Substitutions in a minibinder against a winged helix-turn-helix regulator

The starting design was a 70-residue minibinder against a winged helix-turn-helix transcriptional regulator from Bacillota. All structures and binding outcomes here were computed, and none came from an experiment.

Target: MELTKLLKAMSDETRFKILTLLLEHNYCVRGLAKKLDLSEAAVSQHLKILKEAELIVGEKKGYFMHYDVKRDKLHQISSQIEELALIERKTCKPENANCKTSEKTRCHNQKDSSNGYKEGCRHNHGSRHRYKA

Starting binder: PLSEEELRRRLSEAVYIEEEGGKYYIRFVSPNELAEMLEFDYGDADEFETEEEAEDAMEEMIEFYIERQQ

This is the structural model for those sequences.
Amino acid sequence: MELTKLLKAMSDETRFKILTLLLEHNYCVRGLAKKLDLSEAAVSQHLKILKEAELIVGEKKGYFMHYDVKRDKLHQISSQIEELALIERKTCKPENANCKTSEKTRCHNQKDSSNGYKEGCRHNHGSRHRYKA
Amino acid sequence: PLSEEELRRRLSEAVYIEEEGGKYYIRFVSPNELAEMLEFDYGDADEFETEEEAEDAMEEMIEFYIERQQ
């Protein structure tokens, strides 16, 4: 859930460019507006969205605003995307009497044949592979 | 590679204070590469009520730039 808020905030083309620029340099609103060929009002609204998502922080230090990208949030997004990539596929086993017909069909080749459990669905924890070590 | 002393001198030459309508503003010399970089970072500074405030802000901007180079 929090990941989707972060992704919504950063996936806009302009806001992604703003993040990239702020990672490279400290830009004020006017500098960003010039770099992006946008009005200062448009840039300010994008910065507000990024700030509300906690992807950036803005602090007035003395006379000037300083914007920093929350690098820990970027690392968080990276980790959560990796977790998505590592989700293991569930299998529909032929012995399970509660398995719906549509699930058996989608899991094709996981029928009641002697090796049908995992022939159609591959997993990292295929314990049967150890027999051939 | 510029020494810090030389960099400070060039930064001080890249900006100046202008009075307009009883207010004070930090202005950026053009053309000047350091001034362009400073303007991108700090070019939306508010107007200042006194010359002293503008001078303090200008010195602070230079210090922030120097600090960032480290």
């Amino acid at each position: 859930m929090e990941l989707t808020k972060l992704l919504k905030a950063m996936s806009d083309e302009t806001r992604f460019k703003i993040l990239t620029l702020l990672l490279e340099h400290n830009y004020c609103v006017r500098g960003l507006a010039k770099k992006l060929d946008l009005s200062e009002a448009a840039v300010s609204q994008h910065l507000k969205i990024l700030k509300e998502a906690e992807l950036i922080v803005g602090e007035k230090k003395g006379y000037f605003m300083h914007y920093d990208v929350k690098r820990d949030k970027l690392h968080q997004i990276s980790s959560q995307i990796e977790e998505l990539a590592l989700i293991e596929r569930k299998t529909c086993k032929p012995e399970n009497a509660n398995c719906k017909t549509s699930e058996k069909t989608r899991c094709h080749n996981q029928k009641d044949s002697s090796n049908g459990y995992k022939e159609g669905c591959r997993h990292n924890h295929g314990s049967r592979h150890r027999y051939k070590a | 590679p510029l020494s810090e002393e030389e960099l400070r001198r060039r930064l001080s030459e890249a900006v100046y204070i202008e009075e307009e309508g009883g207010k004070y503003y930090i202005r950026f010399v053009s053309p000047n590469e350091l001034a362009e970089m400073l303007e991108f970072d700090y070019g939306d500074a508010d107007e200042f009520e006194t010359e002293e405030e503008a001078e303090d802000a200008m010195e602070e901007m230079i210090e922030f730039y120097i600090e960032r180079q480290q």

Binder helix 2 lay against target N26, Y27, G31 and K34, making backbone hydrogen bonds to C28. The following loop and helix 3 surrounded target Y63 and F64. Both chains had a phenylalanine at position 64. Each mutant was made from, and compared with, the parent sequence, meaning the best binder so far.

1. Y42W/G43Q/A57R enlarged three residues: Y42 touched target F64, the G43 backbone hydrogen-bonded to target R30, and A57 met target Y63 and F64. The mutant was a poorer predicted binder. It had no reliable placement, possibly because the larger side chains crowded the interface.

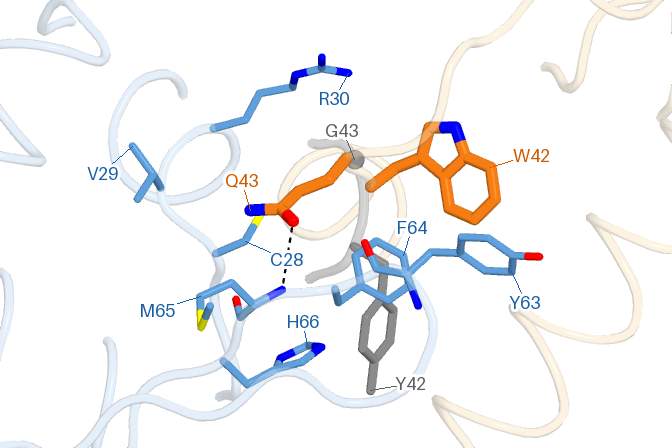
G43Q and Y42W near target R30 and F64, with old side chains gray, new ones orange and target residues blue. In every panel, a dashed line is a polar contact in that particular model; the discussion ignores those that don't recur across predictions.

2. I26V/D46E/R68K made conservative changes where I26 grazed target F64, D46 had no steady partner, and R68 brushed target H25 and N26. This was predicted to weaken binding. No dependable complex emerged, which such marginal contacts did not explain.

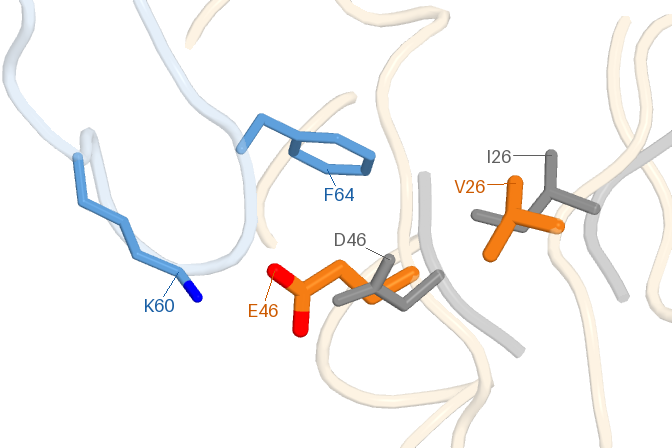
D46E and I26V with target K60 and F64.

3. D41T/G43W/F64S replaced D41, beside target N26 and C28, the glycine bonded to target R30, and binder F64, which lay against target K61, F64 and H66. By the model, the mutant was less likely to bind. Its position was uncertain, perhaps from losing both a flexible glycine and an aromatic ring.

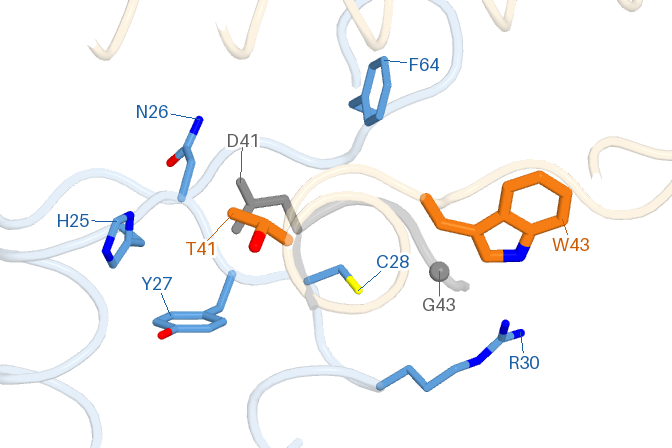
D41T and G43W near target N26, C28 and R30.

4. A57L/E60W added bulk where A57 met target Y63 and F64, and where E60 touched target G62 and hydrogen-bonded to the target Y63 backbone. Predicted binding weakened, with no clear docking arrangement. Tryptophan presumably could not replace the carboxylate as a hydrogen-bond acceptor.

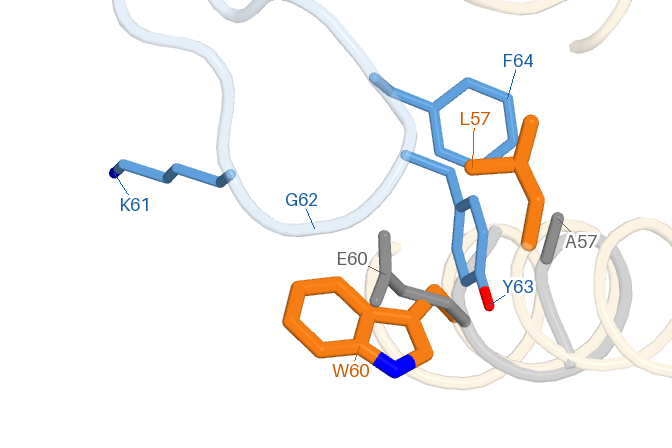
E60W and A57L laid onto the parent pose, beside target G62, Y63 and F64.

5. A57V/E60S put more compact replacements at the same sites, facing target G62, Y63 and F64. The result was a poorer predicted binder that could not be placed reliably. Serine may have been too short to reach the target backbone, or valine too broad.

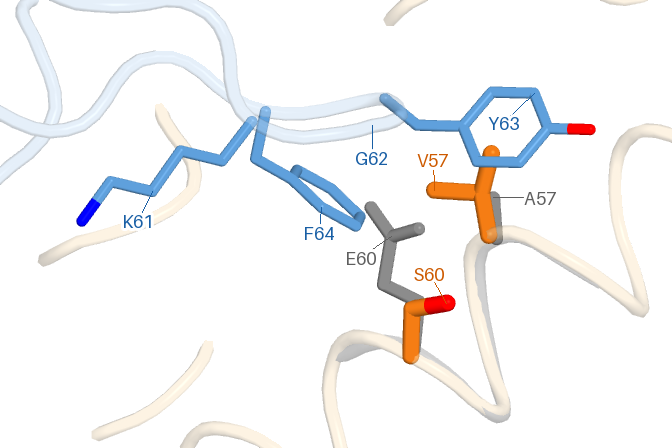
E60S and A57V overlaid on the parent pose, near target G62, Y63 and F64.

6. D56I/E60V swapped two acids contacting target Y63 for branched hydrophobic residues. The model rated this mutant less likely to bind and found no convincing complex. Losing the E60 hydrogen bond was again a plausible cause. The starting design remained the parent sequence.

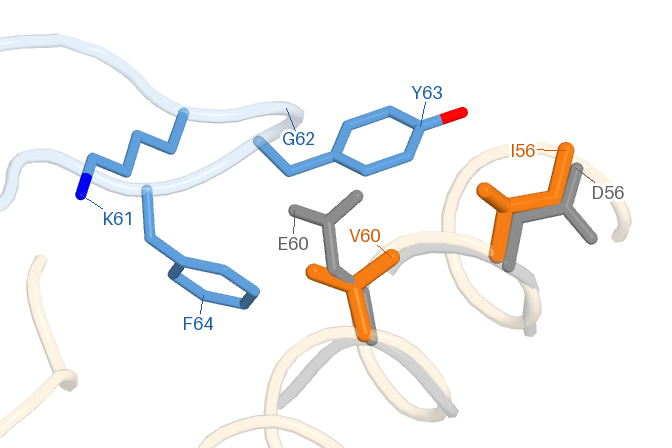
E60V and D56I laid onto the parent pose, near target G62 and Y63.

7. D41L/D44Q/D46L removed three acids: D41 contacted target N26 and C28, D44 touched target C28 and bonded to the V29 backbone, and D46 had no steady partner. This was predicted to strengthen binding greatly, and the mutant became the parent sequence. L41 rested on target Y27 and made a backbone hydrogen bond to H66. Q44 contacted target C28, F64 and M65, bonding to the M65 backbone, while L46 covered target Y63 and F64. Binder E67 also gained a salt bridge to target K61. Uncharged side chains probably suited this aromatic surface better, though no substitution was tested alone.

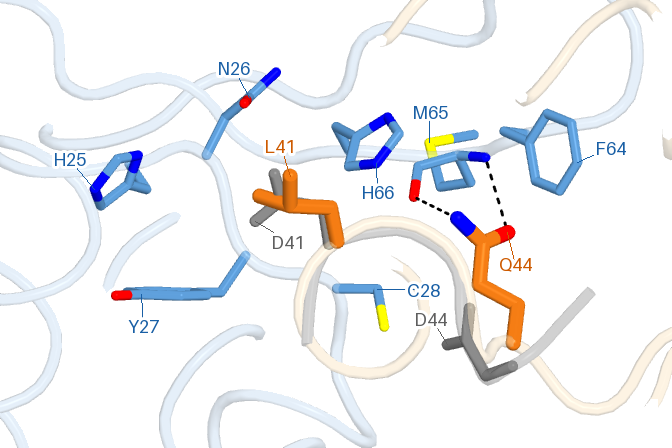
D44Q and D41L with target Y27, C28, F64, M65 and H66.

8. D56E/E60N lengthened the acid against target Y63 and shortened the residue bonded to that tyrosine's backbone. The mutant was a much poorer predicted binder. E56 gained a hydrogen bond to target Y63, but N60 hardly reached the target, and binder Q44 and L46 each lost an aromatic contact. The new bond apparently could not offset those losses.

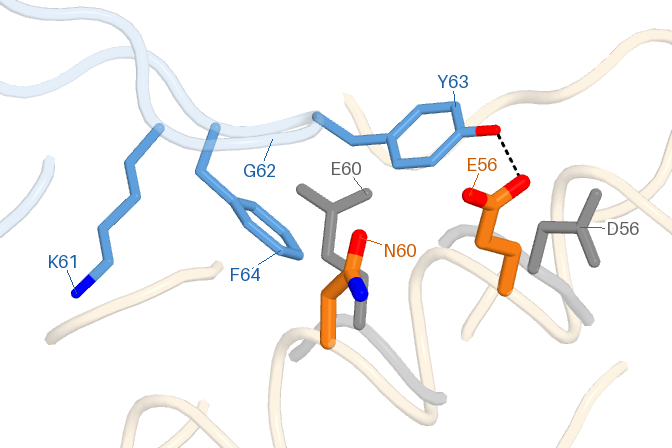
E60N and D56E beside target G62, Y63 and F64.

9. Q44R/A45G/R68L changed Q44, bonded to the target M65 backbone, A45, which grazed target R30, and R68, hydrogen-bonded to target N26. Binding became far less likely, by the model. No trustworthy pose remained, and one possible cause was arginine fitting poorly into the glutamine's site.

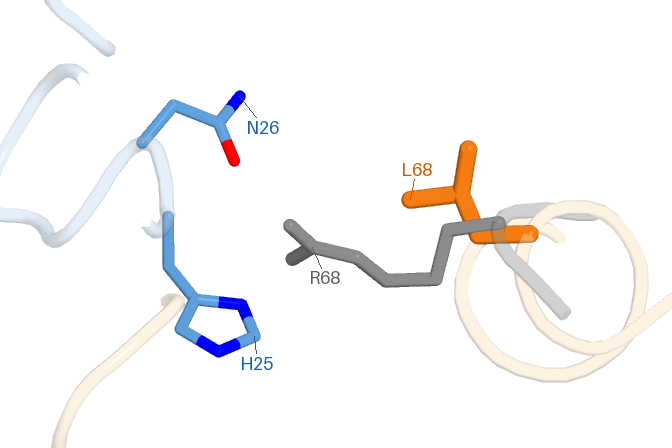
R68L overlaid on the parent pose, with target H25 and N26.

10. F48Y/A57V modestly enlarged two residues resting on target Y63. It was predicted to weaken binding sharply and left the placement unresolved. As in earlier mutants at position 57, space near the target's rings may have been limiting.

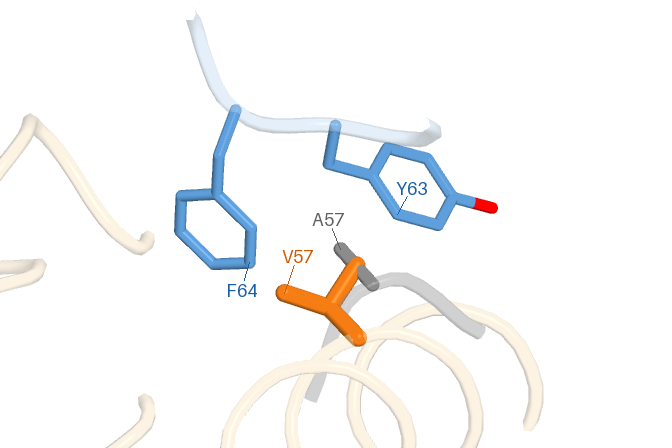
A57V beside target Y63 and F64.

11. F40L/E51R replaced a ring lying across target Y27, G31, K34 and K35, plus an acid with no steady target contact. The mutant was a better predicted binder and became the parent sequence. L40 kept those contacts except K35, while R51 found no partner. Binder A57 and F64 regained contact with target F64 and H66, respectively, although binder L41 and Y42 lost target H66 and the E67 salt bridge broke. Leucine may have let helix 3 settle better, but the charge reversal could also have contributed.

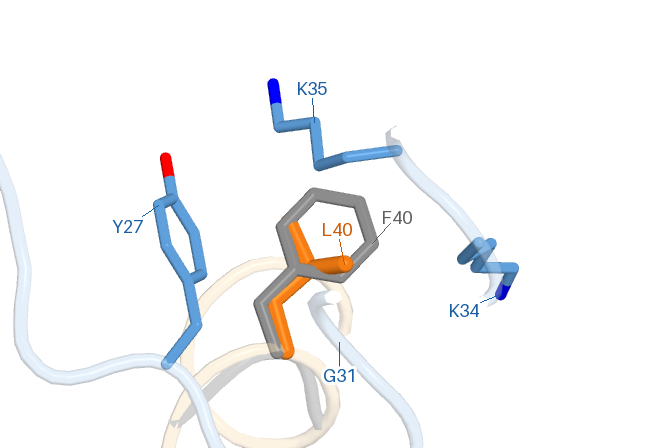
F40L among target Y27, G31, K34 and K35.

12. L40R/F64E put charges at two hydrophobic sites, the first facing target Y27, G31 and K34, the second target K61, F64 and H66. Predicted binding fell steeply. R40 sat near the like-charged target K35, and E64 only skimmed target H66, suggesting both repulsion and lost packing.

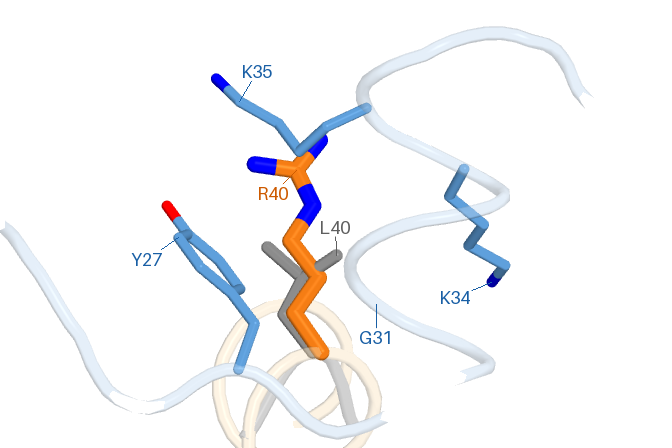
L40R with target Y27, G31, K34 and K35.

13. L40G/F64Q removed the side chain lying on target Y27 and replaced the ring against target K61, F64 and H66 with an amide. The model judged binding less likely. G40 retained only its backbone bond to target C28, while Q64 touched target K61 and bonded to its backbone. New polar contacts seemingly did not repay the lost hydrophobic surface.

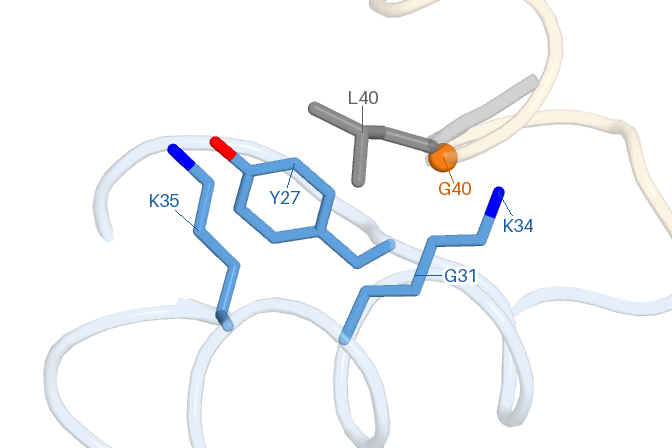
L40G near target Y27, G31, K34 and K35.

14. A45D/R68E introduced acids where A45 grazed target R30 and R68 hydrogen-bonded to target H25 and N26. The pair was predicted to strengthen binding and was carried into the parent sequence. D45 formed a salt bridge with target R30, despite lying near target E40, and E68 kept a bond to target N26. The bridge was a likely contributor, though its effect was not isolated.

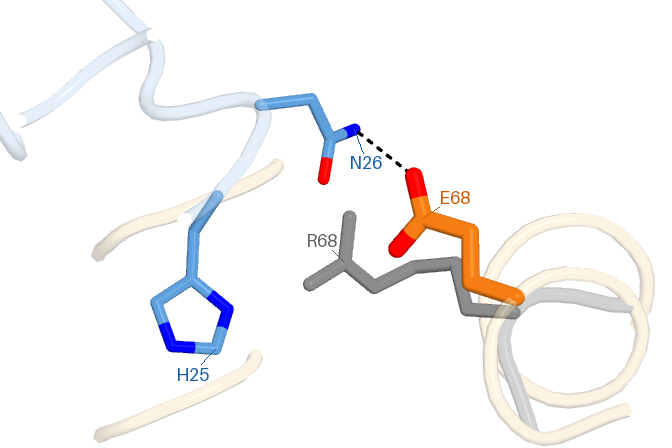
R68E beside target H25 and N26.

15. Y42Q/A57Y removed one ring touching target F64 and added another where alanine met target Y63 and F64. This gave a far poorer predicted binder with no settled pose. Lost aromatic packing, crowding at position 57, or both could have been responsible.

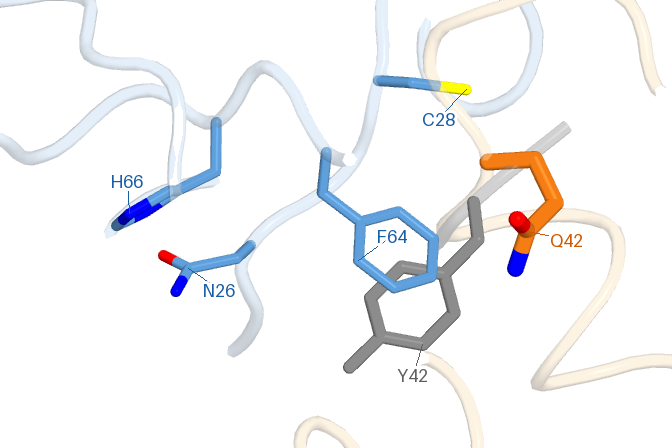
Y42Q with target N26, C28, F64 and H66.

16. L40N/E53D/E60N altered the leucine on target Y27, G31 and K34, an acid just brushing target Y63, and the glutamate bonded to that tyrosine's backbone. By the model, the mutant was much less likely to bind. N40 hydrogen-bonded to target K34, D53 stayed marginal, and N60 touched target Y63 without the backbone bond. That missing bond and a more polar position 40 probably outweighed the gains.

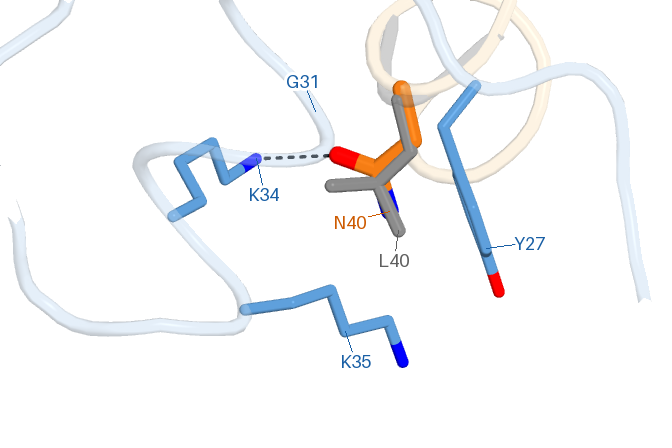
L40N among target Y27, G31, K34 and K35.

17. E39A/L46V/F64L trimmed E39, salt-bridged to target R30 and K34, L46, on target Y63 and F64, and binder F64, against target K61, F64 and H66. These substitutions were predicted to weaken binding. A39 lost both bridges, V46 had no lasting contact, and L64 reached only target K61, so each may have been too short.

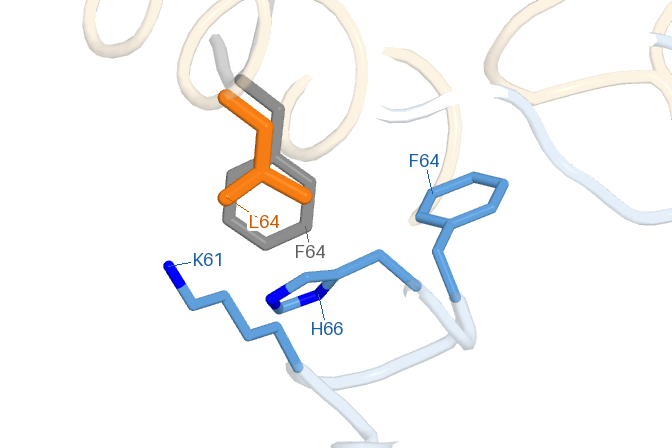
F64L with target K61, F64 and H66.

The best design was mutant 14, a far better predicted binder than the start, with a confidently modelled interface. It carried F40L/D41L/D44Q/A45D/D46L/E51R/R68E.

Final binder: PLSEEELRRRLSEAVYIEEEGGKYYIRFVSPNELAEMLELLYGQDLEFETREEAEDAMEEMIEFYIEEQQ

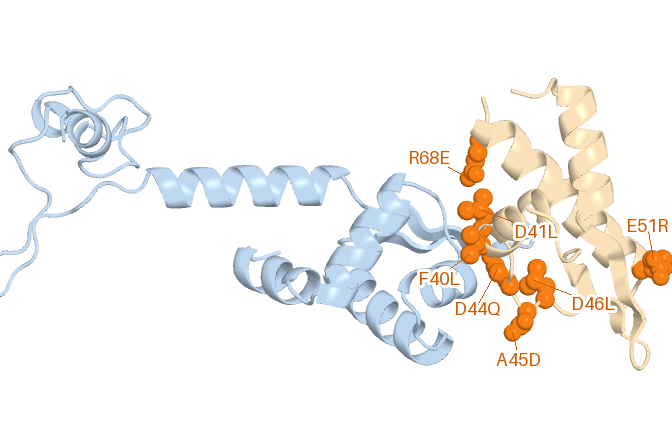
The final complex, with the target pale blue, the binder pale orange and side chains changed from the start as orange spheres.

The predictions favored hydrophobic cover for the target's aromatic residues: binder L40 and L41 on target Y27, and binder Y42, L46, F48, A57, M61 and F64 around target Y63 and F64. They also favored polar side chains long enough to reach the target backbone, with binder Q44 bonding to target M65 and binder E60 to target Y63. Acids suited the basic patch, where binder E39 and D45 paired with target R30, and E39 also with target K34.

The changes to avoid, by the model, were enlarging binder G43 or A57, replacing E60 or Y42, putting glycine or a polar residue at position 40, and removing the ring at binder position 64. Every mutant combined substitutions, so these preferences for individual positions remained inferences.